The target is a maleylpyruvate isomerase N-terminal domain-containing protein from Actinomycetes.

Target sequence: MTETPGREQLTDLLAEQWEAIALLVADLDEKTWRRTSPLPGWTLFDVVAHVIGTESWLLGQTPPPHDPLRPKTDVRTLPHVRNEVAVLNEIWVDRLRPLSGKRLLALFDETTERRRAALAAMDDDAWQATTVSPVGQVPYGRFMRVRLFDCWMHELDLADGIGRSVPEGGAGAEA

Starting binder: MDELERKIDEFLDRQPLLSALADFLDEPFSPEERRLLREYRGEIYAIFYDPDPSEEARRRFREALRALYRERLRRR

Co-folded model of the target and the binder:
Amino acid sequence: MTETPGREQLTDLLAEQWEAIALLVADLDEKTWRRTSPLPGWTLFDVVAHVIGTESWLLGQTPPPHDPLRPKTDVRTLPHVRNEVAVLNEIWVDRLRPLSGKRLLALFDETTERRRAALAAMDDDAWQATTVSPVGQVPYGRFMRVRLFDCWMHELDLADGIGRSVPEGGAGAEA
Amino acid sequence: MDELERKIDEFLDRQPLLSALADFLDEPFSPEERRLLREYRGEIYAIFYDPDPSEEARRRFREALRALYRERLRRR
Repeated sequence: MTETPGREQLTDLLAEQWEAIALLVADLDEKTWRRTSPLPGWTLFDVVAHVIGTESWLLGQTPPPHDPLRPKTDVRTLPHVRNEVAVLNEIWVDRLRPLSGKRLLALFDETTERRRAALAAMDDDAWQATTVSPVGQVPYGRFMRVRLFDCWMHELDLADGIGRSVPEGGAGAEA
Repeated sequence: MDELERKIDEFLDRQPLLSALADFLDEPFSPEERRLLREYRGEIYAIFYDPDPSEEARRRFREALRALYRERLRRR
């Protein structure tokens, strides 16, 4: 009997997917971190920063303040930024760029561990609550399936940029 | 399969395309569906990360969804 993953199983799948990303980037040097990704305008660093930003936002956090030693960019003026999710993505990526790859990975591990704990503590009402997502307003649990898929796509982007293959049947692909 | 394609077109016309993607993601992926998702990553990203996508980006995304749903319904 095949079942759609429940909250506990989906939480485990997300954690496995985050670990796959962490392992894939564990030993990158700074030059490789700054290599272009398949996503226009984003390096491999930026892809991981985007995942951190999304998960941090889901923990209720706001982006770090603008680094005054960097050029100021108003992300709301960018032609592709038309909703709160897009604004948050670009702000998070921009605000994390001053970090080294080593510090970014440490933040990724810390953030995903906090997310795993938050998901494990969530009750059914919170799981069913409507939330804003890239696919519209959907129940939180449905958004977590989208998160799993999105993180799997980002693992593929990282692997392509590094020159590695991704094992078939990863967490984003399910059983 | 004129009938299958018509059903897919009616389904895709009934709601926003991103809602159709969300529905697709609600079920486990077959190996062929995974392959198509990998192939269409660019089309999906053009919609996920561009809140005002061009007509061409929307058209490409619709064709990606058609291929995904054709594969899913072929199995049934």

Every structure and binding outcome described here is a computational prediction, not a measurement.

## Round 1: F29Q/R38K

Consider the binder mutations F29Q/R38K, which are predicted to leave binding about the same. In a loop, F29 rests against the target's F149 and A173, whereas glutamine only grazes the surface. On helix 3, K38 keeps arginine's contact with target L156 and adds W152. Losses and gains may cancel, and the starting design remains the incumbent, the best so far.

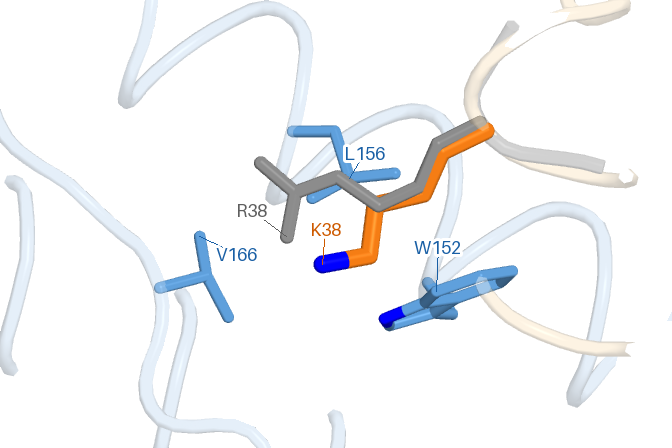
R38K near target W152, L156 and V166, with the old side chain gray, the new one orange and target residues blue. Dashes in these pictures mark polar contacts in a single prediction; the text counts only contacts that most of the models share.

## Round 2: L18F/P51Q

Introducing L18F/P51Q is expected to lower binding. Phenylalanine on helix 2 meets the same target residue as leucine, V135, so its bulk finds no new partner. Loop residue P51 lies against target R82 and N83, while glutamine keeps only N83 and gives up proline's rigidity. Both mutations are dropped.

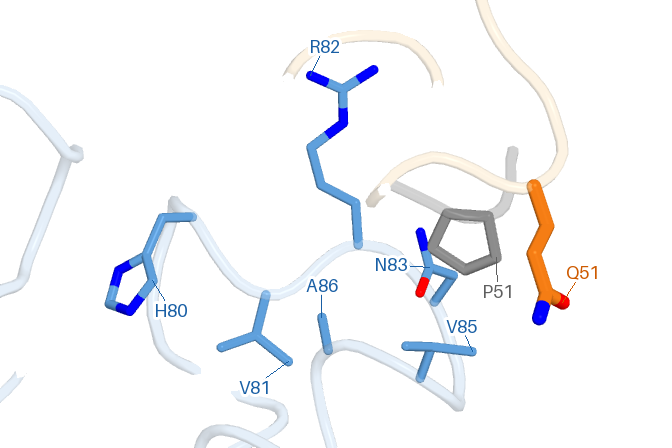
P51Q beside target R82 and N83.

## Round 3: L18M/R41L

If L18M/R41L is introduced, the predicted verdict is impairment. M18 still touches target V135. On helix 3, R41 lays its stem across target M153 and L156 and forms salt bridges with D157 and D160. Leucine preserves the nonpolar contacts but cannot pair with the acids, the likeliest cause of the decline. The incumbent stands.

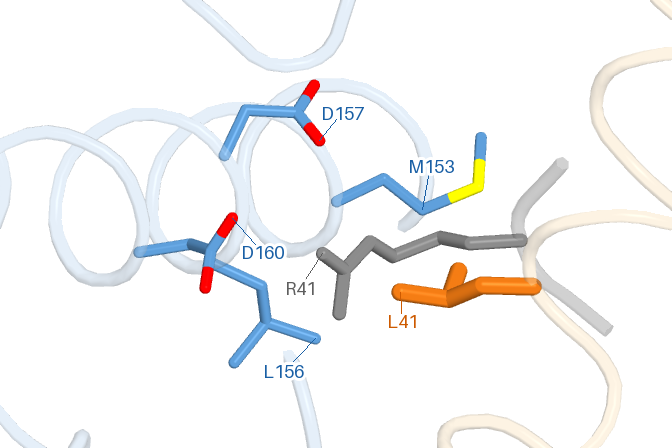
R41L with target M153, L156, D157 and D160.

## Round 4: L25W/R41V

Consider L25W/R41V, which greatly worsens predicted binding. No reliable bound arrangement emerges, so the new contacts are unknown. Tryptophan may crowd the spot where helix 2's L25 meets target F149, and valine lacks the reach and charge of R41. Neither is kept.

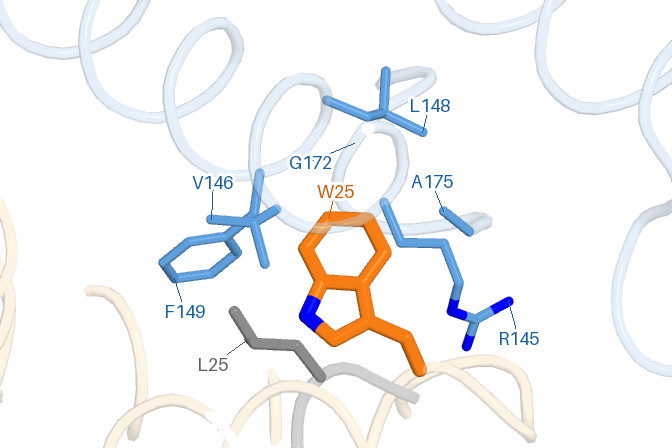
L25W near target R145, V146 and F149.

## Round 5: L37V/Y45L

Introducing L37V/Y45L, both on helix 3, lowers predicted binding. V37 retains the target's F149 and W152 and adds M153. Y45 contacts target L39 and hydrogen-bonds to H154, D157 and the M153 backbone, whereas leucine merely touches M153. Losing that reach plausibly hurts, although valine also favors helices less than leucine does. The pair is discarded.

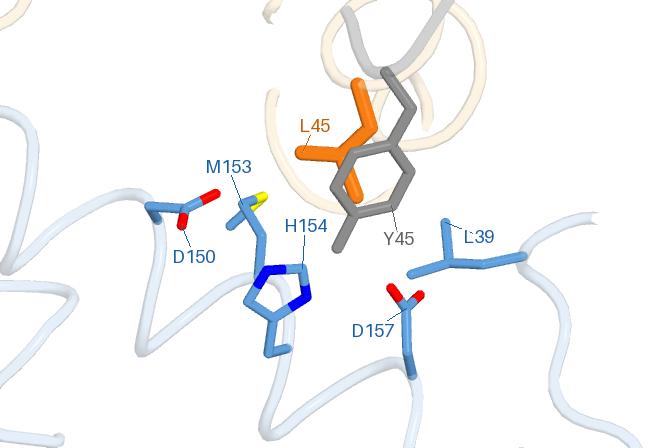
Y45L among target L39, M153, H154 and D157.

## Round 6: Y45R/P51T

If Y45R/P51T is introduced, the computed verdict is improvement. R45 gives up tyrosine's hydrogen bonds but lies along target P38 and L39 and forms salt bridges with D157 and D160, while binder R41 lets go of D157. T51 trades target R82 and N83 for P40. A long, positive side chain seems suited to this acidic patch, though either mutation could supply the gain. Both enter the new incumbent.

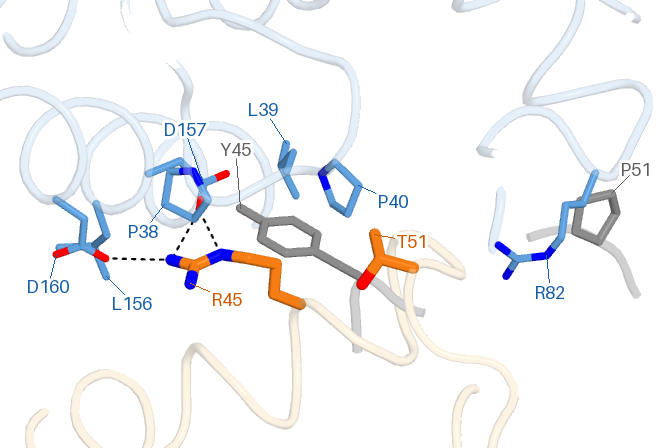
Y45R/P51T with target P38, L39, P40, D157 and D160.

## Round 7: E27V/F29R

Consider E27V/F29R, which leaves modelled binding essentially unchanged. Loop residue E27 only brushes target A175, and valine finds no lasting partner. R29 abandons phenylalanine's contacts with target F149 and A173, stays against A175, and hydrogen-bonds to the backbone of G172 and A175. Polar contacts replace nonpolar ones with no evident net benefit, and the incumbent stays.

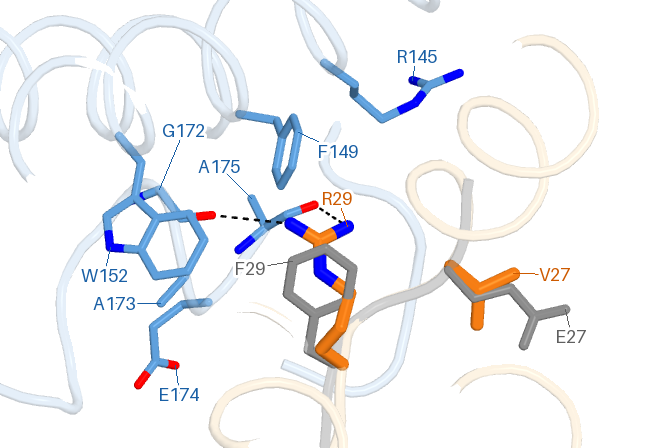
F29R/E27V near target F149, G172, A173 and A175.

## Round 8: F29R/I47M

Introducing F29R/I47M is predicted to raise binding. R29 again hydrogen-bonds to the backbone of target G172 and A175. Position 47, on helix 3, has no persistent target contact as either residue. Elsewhere, binder R41 regains target D157 while R45 loses D160.

The contrast with round 7 could reflect an indirect benefit of M47 or a cost of V27; the contacts do not settle it. F29R/I47M is carried forward.

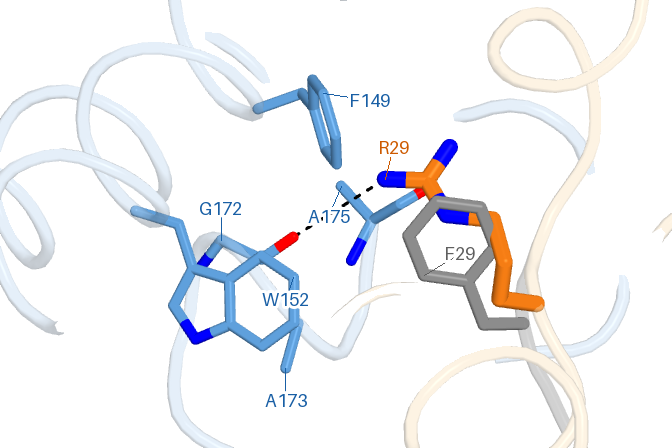
F29R with target F149, G172, A173 and A175.

## Round 9: Y49F/P53Y

If Y49F/P53Y is introduced, the expected verdict is impairment. On helix 3, Y49 hydrogen-bonds to the target's H50, D150 and H154. Phenylalanine keeps much of the packing but, lacking the hydroxyl, loses those bonds and probably leaves these polar groups less well satisfied. In the following loop, Y53 rests on target R82 as proline does. Neither mutation is adopted.

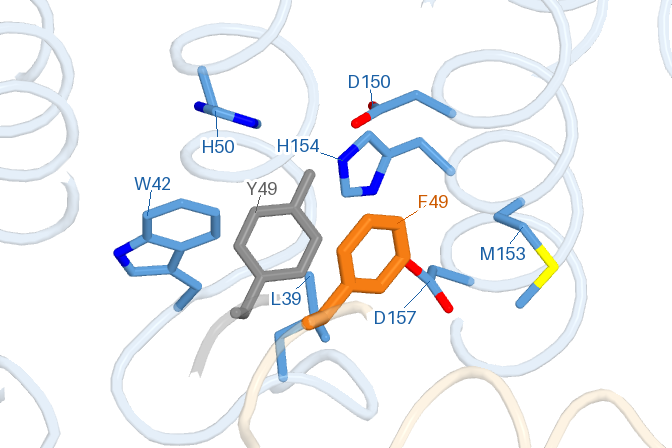
Y49F facing target L39, H50, D150 and H154.

## Round 10: S19G/L25Q

Consider S19G/L25Q, both on helix 2, which worsens predicted binding. S19 hardly reaches the target, but glycine can loosen a helix. L25 covers target V146 and F149, while glutamine keeps only F149 and puts a polar amide on a greasy surface. The salt bridge from binder D23 to target R142 also disappears. The incumbent is retained.

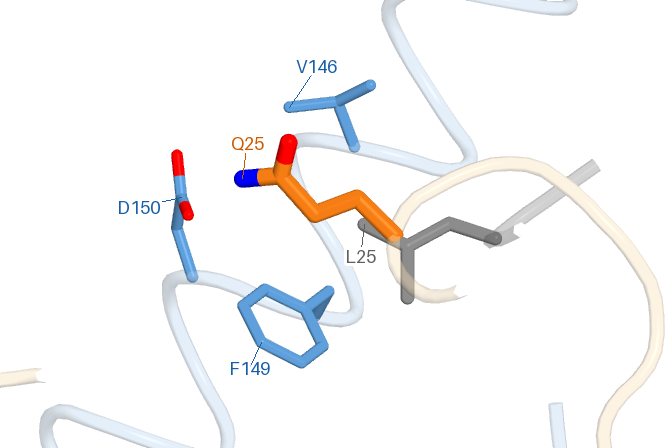
L25Q near target V146, F149 and D150.

## Round 11: D23V/Y49R

Introducing D23V/Y49R is expected to lower binding sharply. Valine on helix 2 removes the salt bridge to target R142. R49 loses tyrosine's packing and its hydrogen bonds to target H50, D150 and H154, leaving only a backbone hydrogen bond with N83. Despite the nearby aspartate, arginine does not appear to replace the phenol ring. Either loss could dominate, and both mutations are dropped.

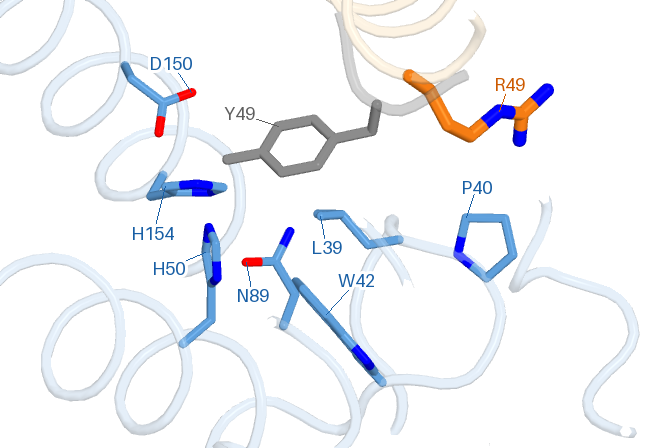
Y49R with target H50, D150 and H154.

## Round 12: L25A/R34V

If L25A/R34V is introduced, the predicted verdict is severe impairment. The binder shifts on the target, with A25 touching R145, L148 and F149 but no longer V146. On helix 3, V34 exchanges arginine's contact with target A173 and salt bridge to E174 for a contact with E168. Binder D26 also loses its salt bridge to target R142. The larger side chains may hold the binder in register, and they stay.

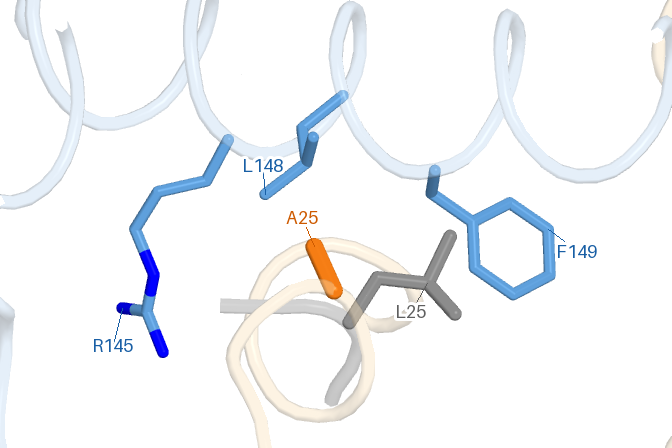
L25A near target R145, L148 and F149, with the old binder laid onto the new pose.

## Round 13: I44T/P53S

Consider I44T/P53S, which worsens computed binding. On helix 3, threonine touches the same target residues as isoleucine, F149 and M153, but offers these nonpolar partners less hydrocarbon and a hydroxyl. S53 only skims target R82, against which proline sits. Poorer packing at either site could explain the result, and the incumbent holds.

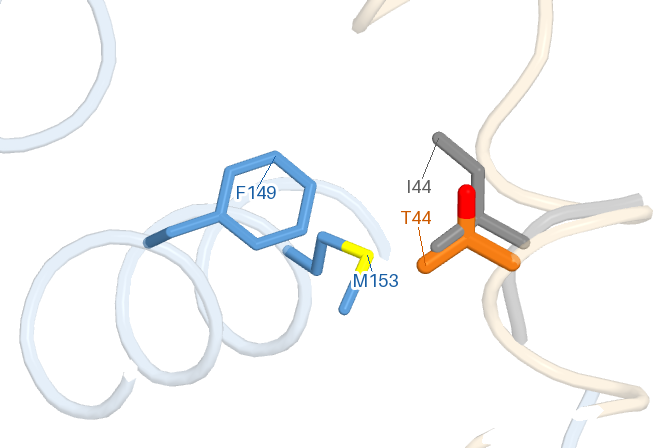
I44T against target F149 and M153.

## Round 14: I44A/F48Y

Introducing I44A/F48Y, both on helix 3, greatly lowers predicted binding. Alanine scarcely reaches target F149 and M153, probably leaving a gap in the hydrophobic core of the interface. Y48 retains phenylalanine's contacts with target P134, V146 and D150 and adds M153, but its hydroxyl gains no hydrogen bond to the target. Neither mutation is kept.

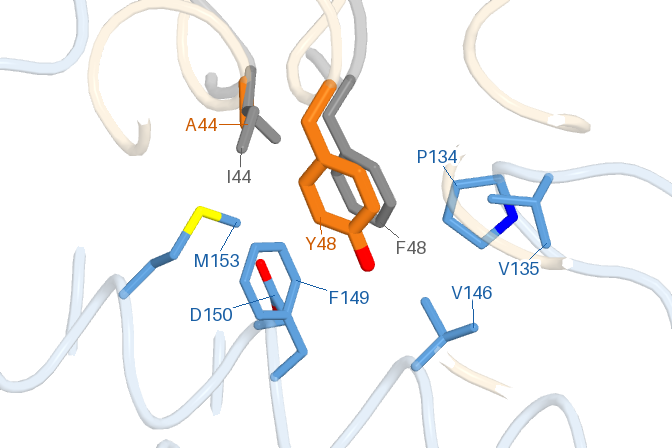
F48Y/I44A among target P134, V146, F149, D150 and M153.

## Round 15: L37A/R45M

If L37A/R45M is introduced, the modelled verdict is improvement. A37, though small, still touches target F149 and W152. M45 surrenders the salt bridge to target D157 and packs between L39 and M153, while binder R41 continues to pair with both D157 and D160.

A charge at 45 is therefore dispensable. Tyrosine, arginine and methionine all reach target L39 and leucine does not, suggesting that reach matters, although alanine's contribution cannot be separated. Both mutations join the incumbent.

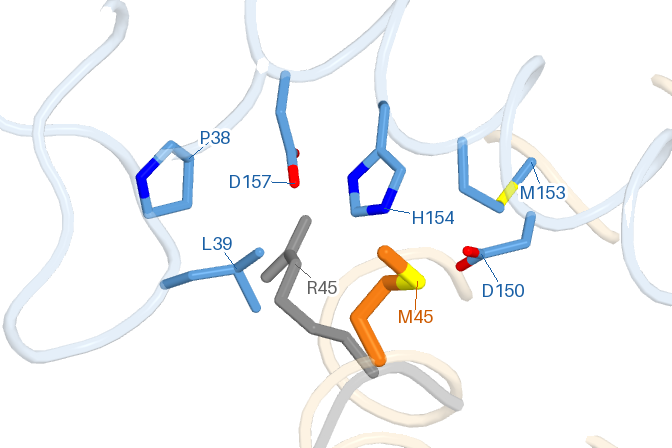
R45M with target L39, M153 and D157.

## Round 16: S19A/R41W

Consider S19A/R41W, which drastically worsens predicted binding. The complex can no longer be modelled with confidence. S19 is peripheral, only just touching target R142, so suspicion falls on tryptophan, which is bulky and cannot reproduce R41's salt bridges to target D157 and D160. The pair is discarded.

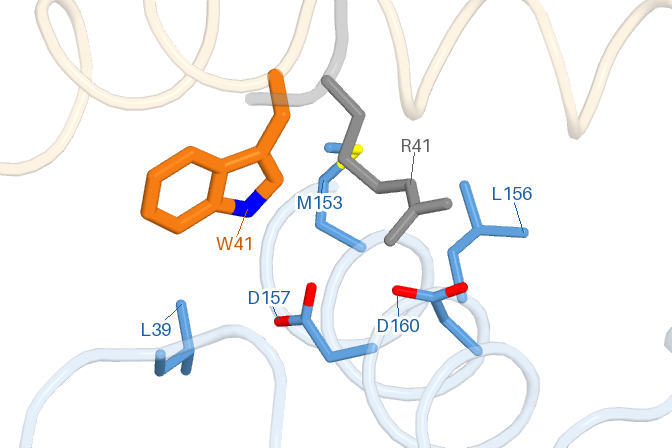
R41W near target M153, L156, D157 and D160.

## The resulting design

The best design overall comes from round 15 and carries F29R/L37A/Y45M/I47M/P51T. It is predicted to bind far better than the starting design, with a confidently modelled interface.

Final sequence: MDELERKIDEFLDRQPLLSALADFLDEPRSPEERRLAREYRGEIMAMFYDTDPSEEARRRFREALRALYRERLRRR

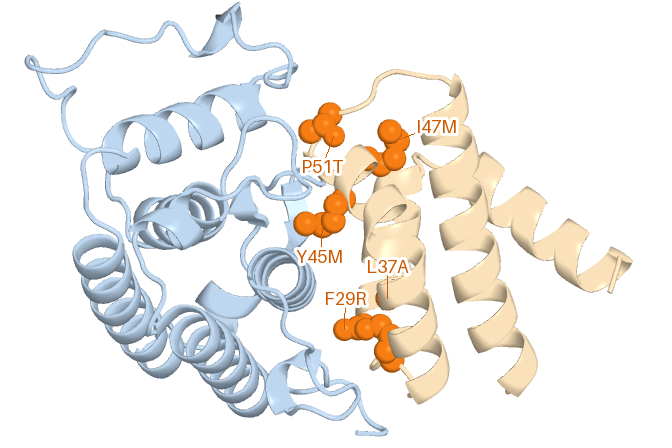
The final complex, with the target pale blue, the binder pale orange and side chains that differ from the start as orange spheres.

## What this target wants

The predictions favor a nonpolar core bordered by specific polar contacts. Because every round pairs mutations, preferences at single positions are inferences.

Binder L25, I44 and F48 cover the target's hydrophobic surface around P134, V146 and F149. Designs that shrink these residues or add polar groups fare worse, as does the one with tryptophan at 25. Position 37 accommodates alanine beside target F149 and W152, and position 45 favors a long side chain that reaches target L39.

Among the polar contacts, the predictions favor arginine at binder position 41 for target D157 and D160, tyrosine at 49 for target H50, D150 and H154, and acids at 23 and 26 for target R142. The loop positions 29 and 51 look more permissive. The changes to avoid are hydrophobic replacements for R41, loss of the Y49 hydroxyl, and polar or undersized side chains at 25 and 44.